A phenylalanine sits on a strand of our target, among aliphatic side chains, arginines and loops that offer their backbone for hydrogen bonding. The target is an MmyB-like transcription regulator ligand binding domain-containing protein from Actinoplanes, and our binder is a nanobody. Every structure and binding outcome here is computed, not measured.

Here is the target: MPFTSFPIPATLDRPEQEGVSTMERDRVGPLLVRLVERLSDHPAIVFSRSGEVLLRTRSAAVLLAEHRLTEVGVTPGSGLRRYQHTLLGELELHRHVLVDPDEHQVLLFFTTVPGSASDEKLRRLM

And here is the starting nanobody: DVQLQESGGGLVQAGGSLRLSCAASGSISMLLILGWWRQAPGKEREFVARIFVGGTTSLADSVKGRFTISIDSAENTLALQMNRLKPEDTAVYYCFAFFSGRYWGQGTQVTVSS

The two are predicted to dock like this:
């Protein structure tokens, strides 16, 4: 199936002019900005109501790069989701989704069990 | 490695209704953004509707009030209910999903006759 140039991919990784930055961070509502600041060491992304990426952490850019992460199951009773990553191999992550009621922005972020193999793998991305 | 397959397209008279479905090879709840795009002959593809994980939806202005996007978790499908169809809705409709990268279906033809 040929991939076509839909706006969502360009929105998710909005190209900027070299040396000039559109501050998408300024479009993030005050609640989610404060939360993302507390999540700077975690894979995190904020989407606008229309699906534009407004903010993402460096680890999110690597973790969720095109076709690198595939969900392969859920670990029963733990809330962990199991993933296969083309660079990191197997990962077990908590996936968190928060919707801001006022701006309708969506924060997605991932956490690990501290000290786990997945924790060590994600630290290597930083 | 998500595979998407559309169904439910066809020929319908103006004013009629169709329901498109999109089946996913993995659990659809694992995806972050799901949606529908369409392409009419000789035109650029255009956004129709999307739904984020968590349930928030967005529709193109041209289909607001006529189309509804939903997820059927029991059937593991994304659906697009299309009411009060117009000839200008004639297009190939593509299912779209985002998680780690972008995934597209093969498309299903919708033809609205006057």
């Amino acid at each position: 199936m040929p991939f076509t140039s839909f706006p969502i991919p360009a929105t998710l990784d909005r190209p900027e002019q070299e040396g000039v930055s559109t501050m998408e961070r300024d479009r993030v509502g005050p609640l989610l900005v404060r939360l993302v600041e507390r999540l700077s060491d975690h894979p995190a992304i904020v989407f606008s109501r229309s699906g534009e990426v407004l903010l993402r952490t460096r680890s999110a850019a690597v973790l969720l790069a095109e076709h690198r992460l595939t969900e392969v199951g859920v670990t029963p009773g733990s809330g962990l989701r199991r993933y296969q990553h083309t660079l990191l191999g197997e990962l077990e992550l908590h996936r968190h989704v928060l919707v801001d009621p006022d701006e309708h922005q969506v924060l997605l972020f991932f956490t690990t069990v501290p000290g786990s193999a997945s924790d060590e793998k994600l630290r290597r991305l930083m | 490695d998500v595979q998407l397959q559309e169904s439910g397209g066809g020929l319908v008279q103006a004013g009629g209704s169709l329901r498109l479905s999109c089946a996913a090879s993995g659990s659809i709840s694992m995806l972050l953004i799901l949606g529908w795009w369409r392409q009419a002959p000789g035109k650029e593809r255009e956004f129709v509707a999307r739904i984020f994980v968590g349930g928030t939806t967005s529709l193109a202005d041209s289909v607001k009030g006529r189309f509804t996007i939903s997820i059927d978790s029991a059937e593991n499908t994304l659906a697009l209910q299309m009411n009060r169809l117009k000839p200008e809705d004639t297009a190939v409709y593509y299912c779209f999903a985002f998680f780690s990268g972008r995934y597209w279906g093969q498309g299903t033809q919708v033809t609205v006759s006057s």

We number sequentially along each chain, without an antibody scheme. Edits are always to the binder, and the starting design, which has no reliable pose, is our first running best.

We begin in CDR3 with F98Y/S100L, and this variant's predicted affinity sinks below the running best. One edit adds a hydroxyl to a ring, and the other trades a hydroxyl for hydrophobic bulk. Neither design docks convincingly, so contacts cannot tell us why.

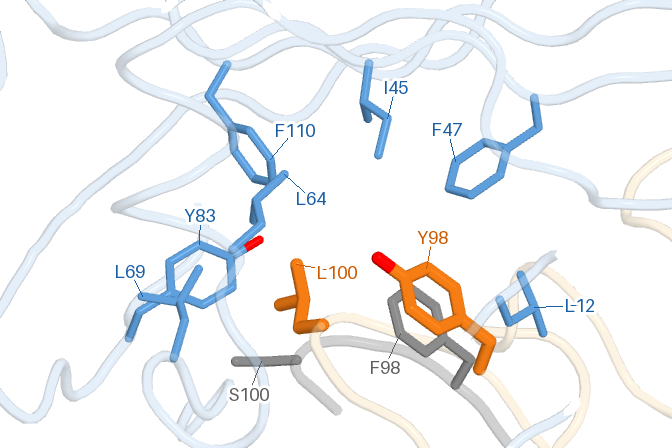
F98Y/S100L near target I45, F47, L64 and L69, with old side chains gray, new ones orange and target residues blue. In every panel, a dashed line is a polar contact in that particular model; the text follows the consensus of the predictions, so the two can differ.

Next, L31W/R102Q appears neutral for modelled binding. With a larger ring-bearing side chain in CDR1 and a charge removed from CDR3, the pose remains uncertain. We keep the starting design.

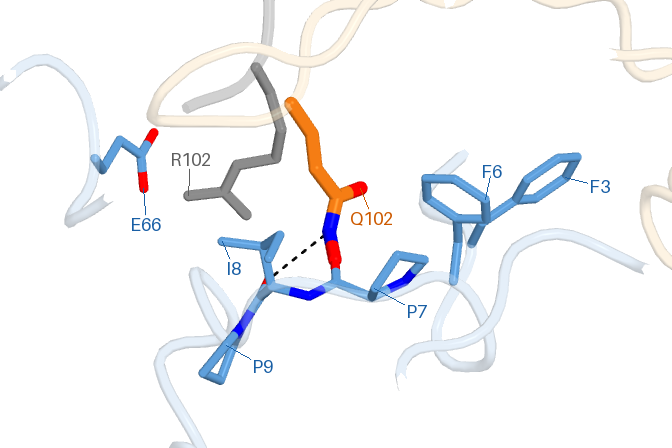
R102Q with target F6, I8, P9 and E66.

Carrying R50P/V53A in CDR2, the binder is predicted to be impaired in binding. Proline restricts the backbone and alanine offers less surface, but we have no trustworthy pose against which to check either explanation.

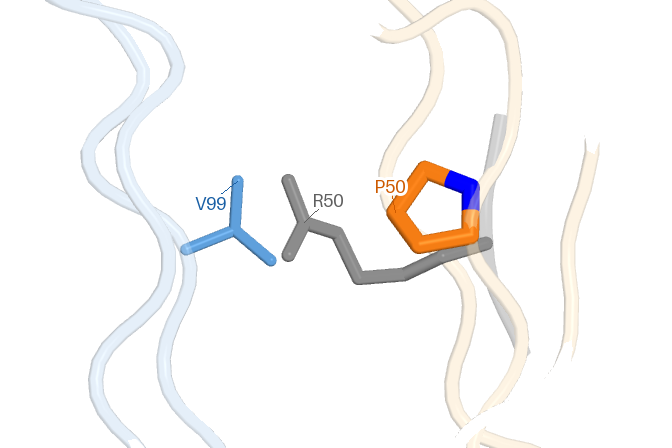
R50P near target V99, with the old binder laid onto the new pose.

Incorporating L32F/I33M in CDR1 is expected to boost affinity greatly, and we have a new running best. A definite pose emerges: binder F32 nestles against target L64, R95, L108 and F110, while binder M33 lies on target F47 and G51. A broad ring and a flexible hydrophobic chain plausibly suit this largely nonpolar patch, though this step cannot divide the credit.

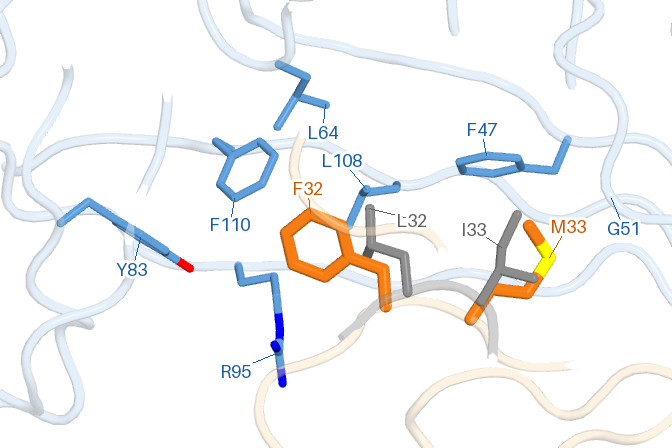
L32F/I33M among target F47, G51, L64, R95, L108 and F110.

The S58R/S100E variant's computed affinity falls far below the running best, and its pose becomes unreliable. Binder S58 had a hydrogen bond to target R49, so arginine there may meet repulsion. Binder S100 had hydrogen bonds to the target backbone at A65, H67, R68 and L69, a close fit that a longer, charged glutamate may spoil. Either edit could be responsible.

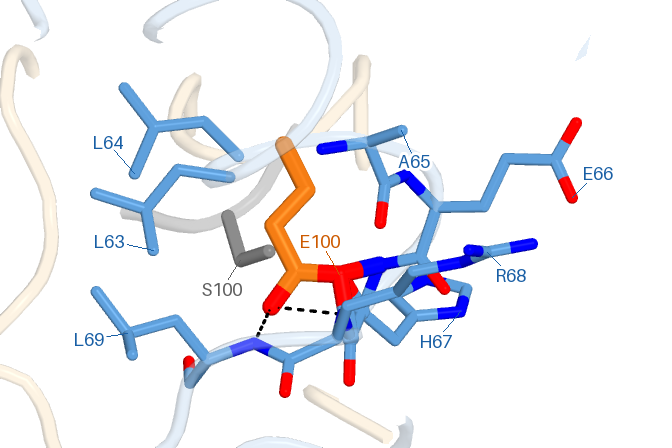
S100E beside the target stretch from L63 to L69.

In the modelling, Y103N appears to compromise binding. The CDR3 tyrosine rests against target H67, and with asparagine the binder can no longer be placed with confidence. Perhaps the short amide cannot replace the ring's support.

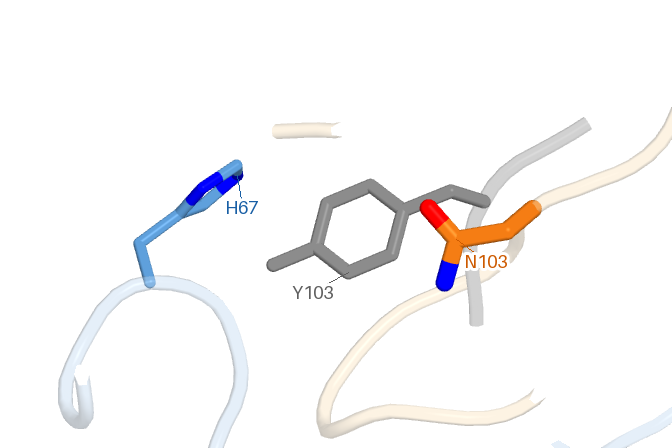
Y103N beside target H67.

Carrying M30S, the binder is improved in predicted binding, and we take the edit forward. Methionine and serine both touch target E71 from CDR1. A small polar group may be a better neighbour for that carboxylate, although the unchanged contact does not settle it.

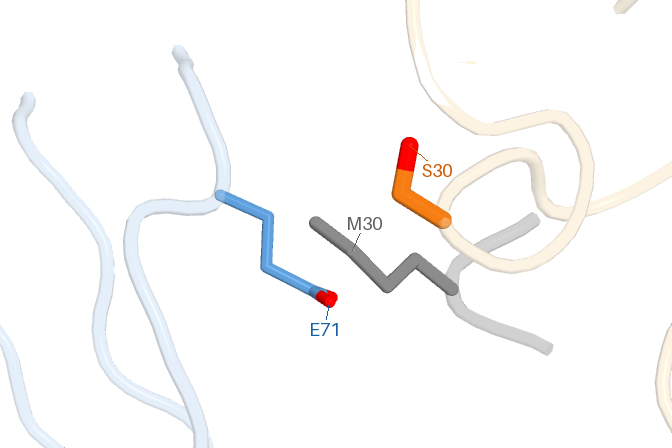
M30S beside target E71.

Incorporating F32L, a reversion, is predicted to reduce affinity sharply. Leucine still reaches target R95 and L108 but loses L64 and F110, and the backbone hydrogen bond between binder G101 and target L64 goes too. This step isolates position 32, and suggests that the ring spans a patch that leucine only partly covers. F32 stays.

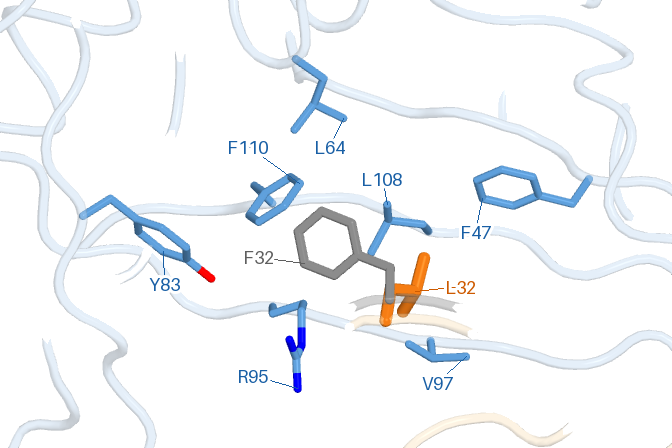
F32L among target L64, R95, L108 and F110.

The L59P variant's modelled affinity drops below the running best. This CDR2 position keeps its backbone hydrogen bond to target R49, and the changes show up in CDR3: binder S100 gains a bond to the backbone of target H67, while binder G101 loses its bond to target L64. Proline's cost may therefore be indirect.

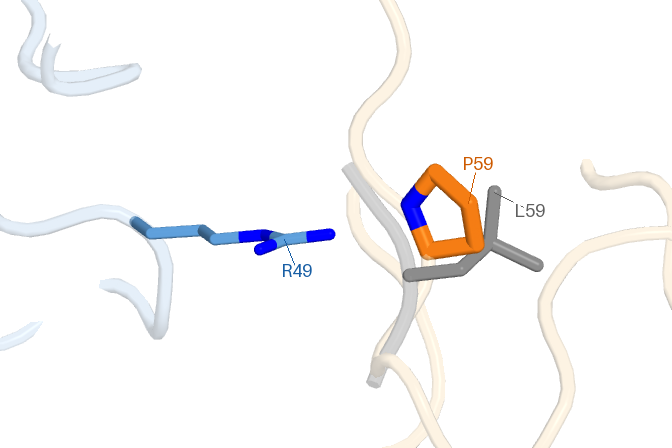
L59P beside target R49.

By the computation, S58Y appears to boost binding, and it joins the running best. The serine by now only grazes target R49, whereas tyrosine hydrogen-bonds to it and lies against both R49 and target H104. Binder L59 gives up its hydrogen bond to R49, and binder D61 its salt bridge. Presumably the ring's reach and surface more than repay those losses.

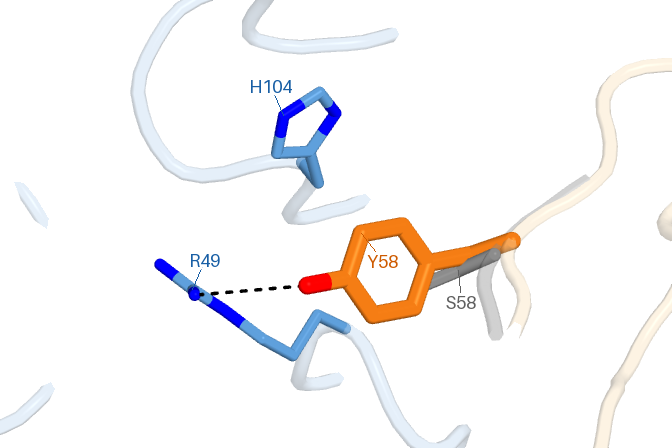
S58Y with target R49 and H104.

With V53D/R102Q, the binder is expected to bind less well. Binder V53 leans on target R95, and aspartate instead forms salt bridges with target R81 and R95 and touches V97. At binder position 102, glutamine drops arginine's hydrogen bond to the backbone of target G51 and merely brushes H67. Binder F32 also trades target L64 and R95 for F47 and V97. New salt bridges do not guarantee a gain, but we cannot say which edit does the harm.

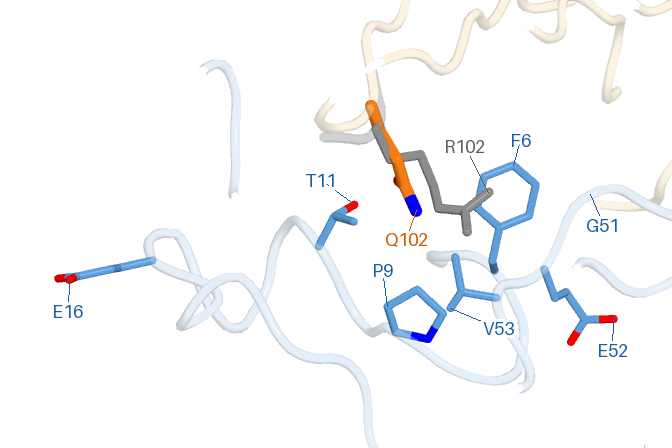
R102Q with target F6, P9, G51 and E52.

Incorporating R102P is predicted to reduce affinity by a wide margin. The hydrogen bond to target G51 disappears, proline meets target F6 instead, and the pose shifts, with binder D1 losing its bond to target H67. The likely cost is a lost anchor together with a constrained CDR3 backbone.

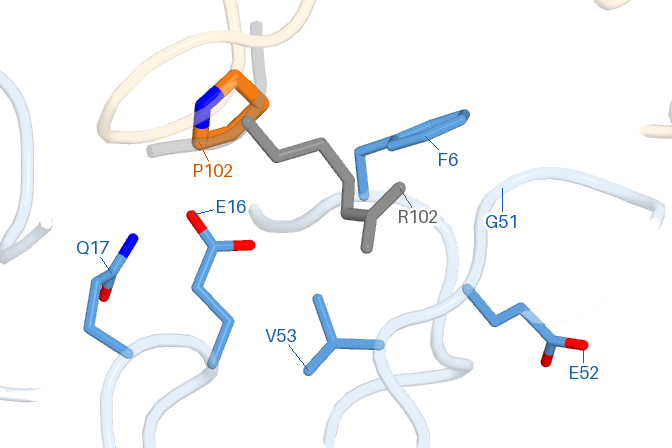
R102P with target F6, G51 and E52.

The S30R/F52S variant's predicted affinity sinks below the running best. Arginine scarcely engages target E71, despite the opposite charge. Serine at 52 keeps target V106 but loses the ring's contact with target F47. The binder shifts, and CDR3 loses packing against target Y83 and hydrogen bonds to A65 and H67. That loosening may explain the result, though we cannot assign it to one edit.

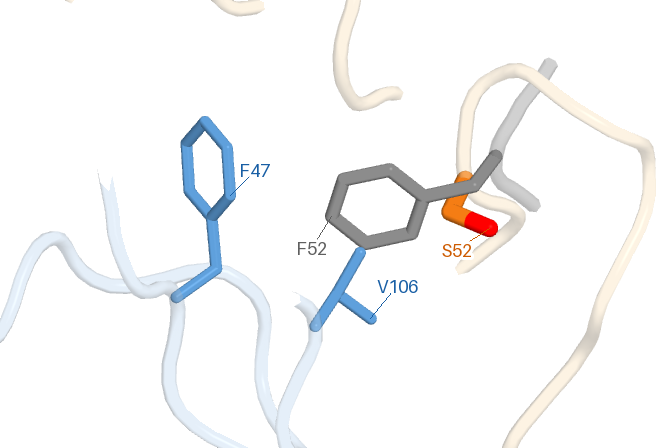
F52S with target F47 and V106.

T56S appears to be neutral for computed binding. The CDR2 threonine sits against target V99, and serine, lacking the methyl group, hardly reaches it. That contact seems to matter little, and we keep threonine.

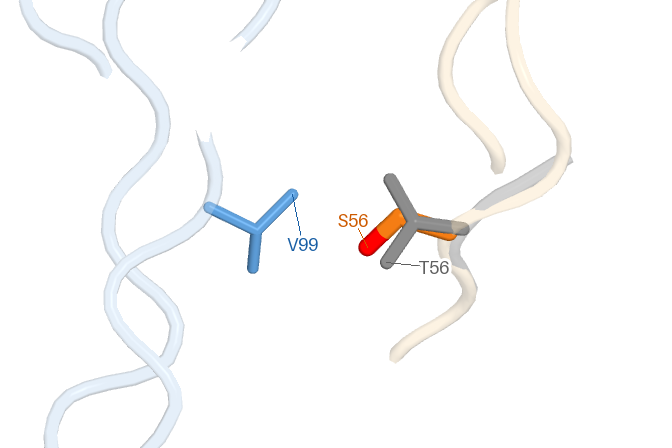
T56S beside target V99.

Carrying F52T, the binder is about unchanged in predicted binding, so the running best stands. Threonine keeps target V106 and exchanges target F47 for V97. Meanwhile binder F32 picks up target F47 and V97 and leaves L64, R95 and F110, a repacking that may compensate. The ring at 52 thus looks dispensable, and the earlier loss with S30R/F52S could reflect the arginine, serine's smaller size, or both.

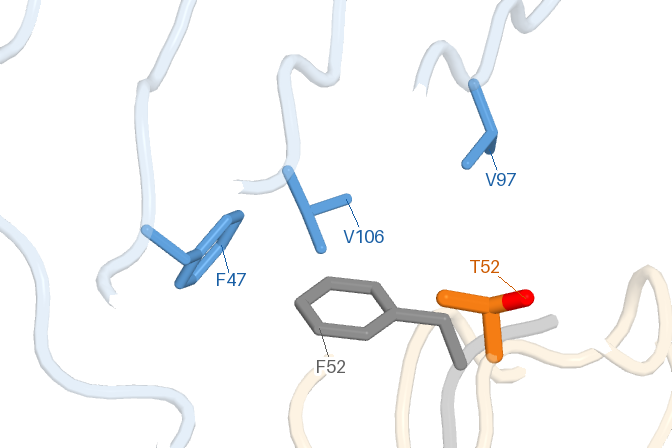
F52T with target F47, V97 and V106.

Incorporating F98R is expected to reduce affinity. The CDR3 phenylalanine covers target I45 and F47. Arginine keeps F47 and adds a hydrogen bond to the backbone of target G51, but loses I45, and the pose moves. A charged group is probably a poor exchange for a ring on this nonpolar surface.

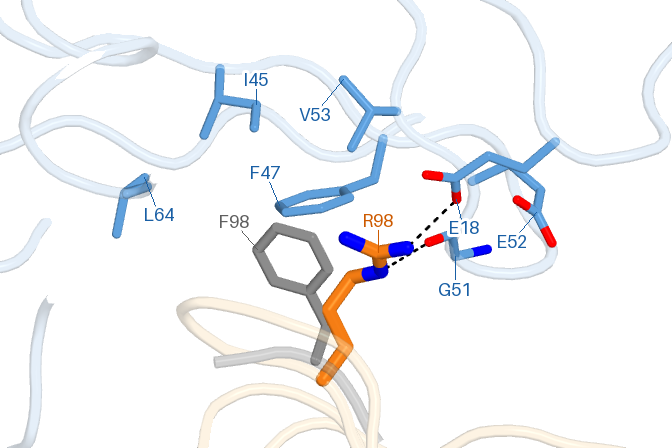
F98R with target I45, F47 and G51.

Our best design overall is therefore M30S/L32F/I33M/S58Y, with a confidently modelled interface and predicted binding far better than at the start.

Here is its sequence: DVQLQESGGGLVQAGGSLRLSCAASGSISSLFMLGWWRQAPGKEREFVARIFVGGTTYLADSVKGRFTISIDSAENTLALQMNRLKPEDTAVYYCFAFFSGRYWGQGTQVTVSS

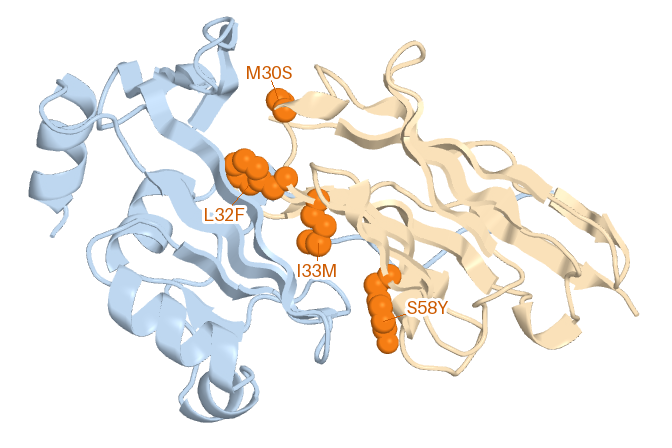
The whole final complex, with the target pale blue, the binder pale orange and the side chains that differ from the start as orange spheres.

So what does this target want? The predictions favor hydrophobic cover for its strands, most clearly a phenylalanine at binder position 32 that reaches target L64, R95, L108 and F110. Beside it, binder F98 and M33 cover target F47, though the methionine is never tested alone. Around that core, they favor tyrosine at binder 58 against target R49 and H104, tyrosine at 103 against target H67, and a small polar serine at 30 beside target E71. The best design also holds the target's loop backbone through binder S100, G101 and R102.

There is some latitude in CDR2, where threonine at 52 or serine at 56 leaves predicted binding about level. The predictions disfavor shrinking the rings at binder 32 and 103, putting arginine at 98, and placing proline at 59 or 102. Long charged side chains at 30, 58 and 100 and aspartate at 53 are also suspect, although we see each only alongside another edit.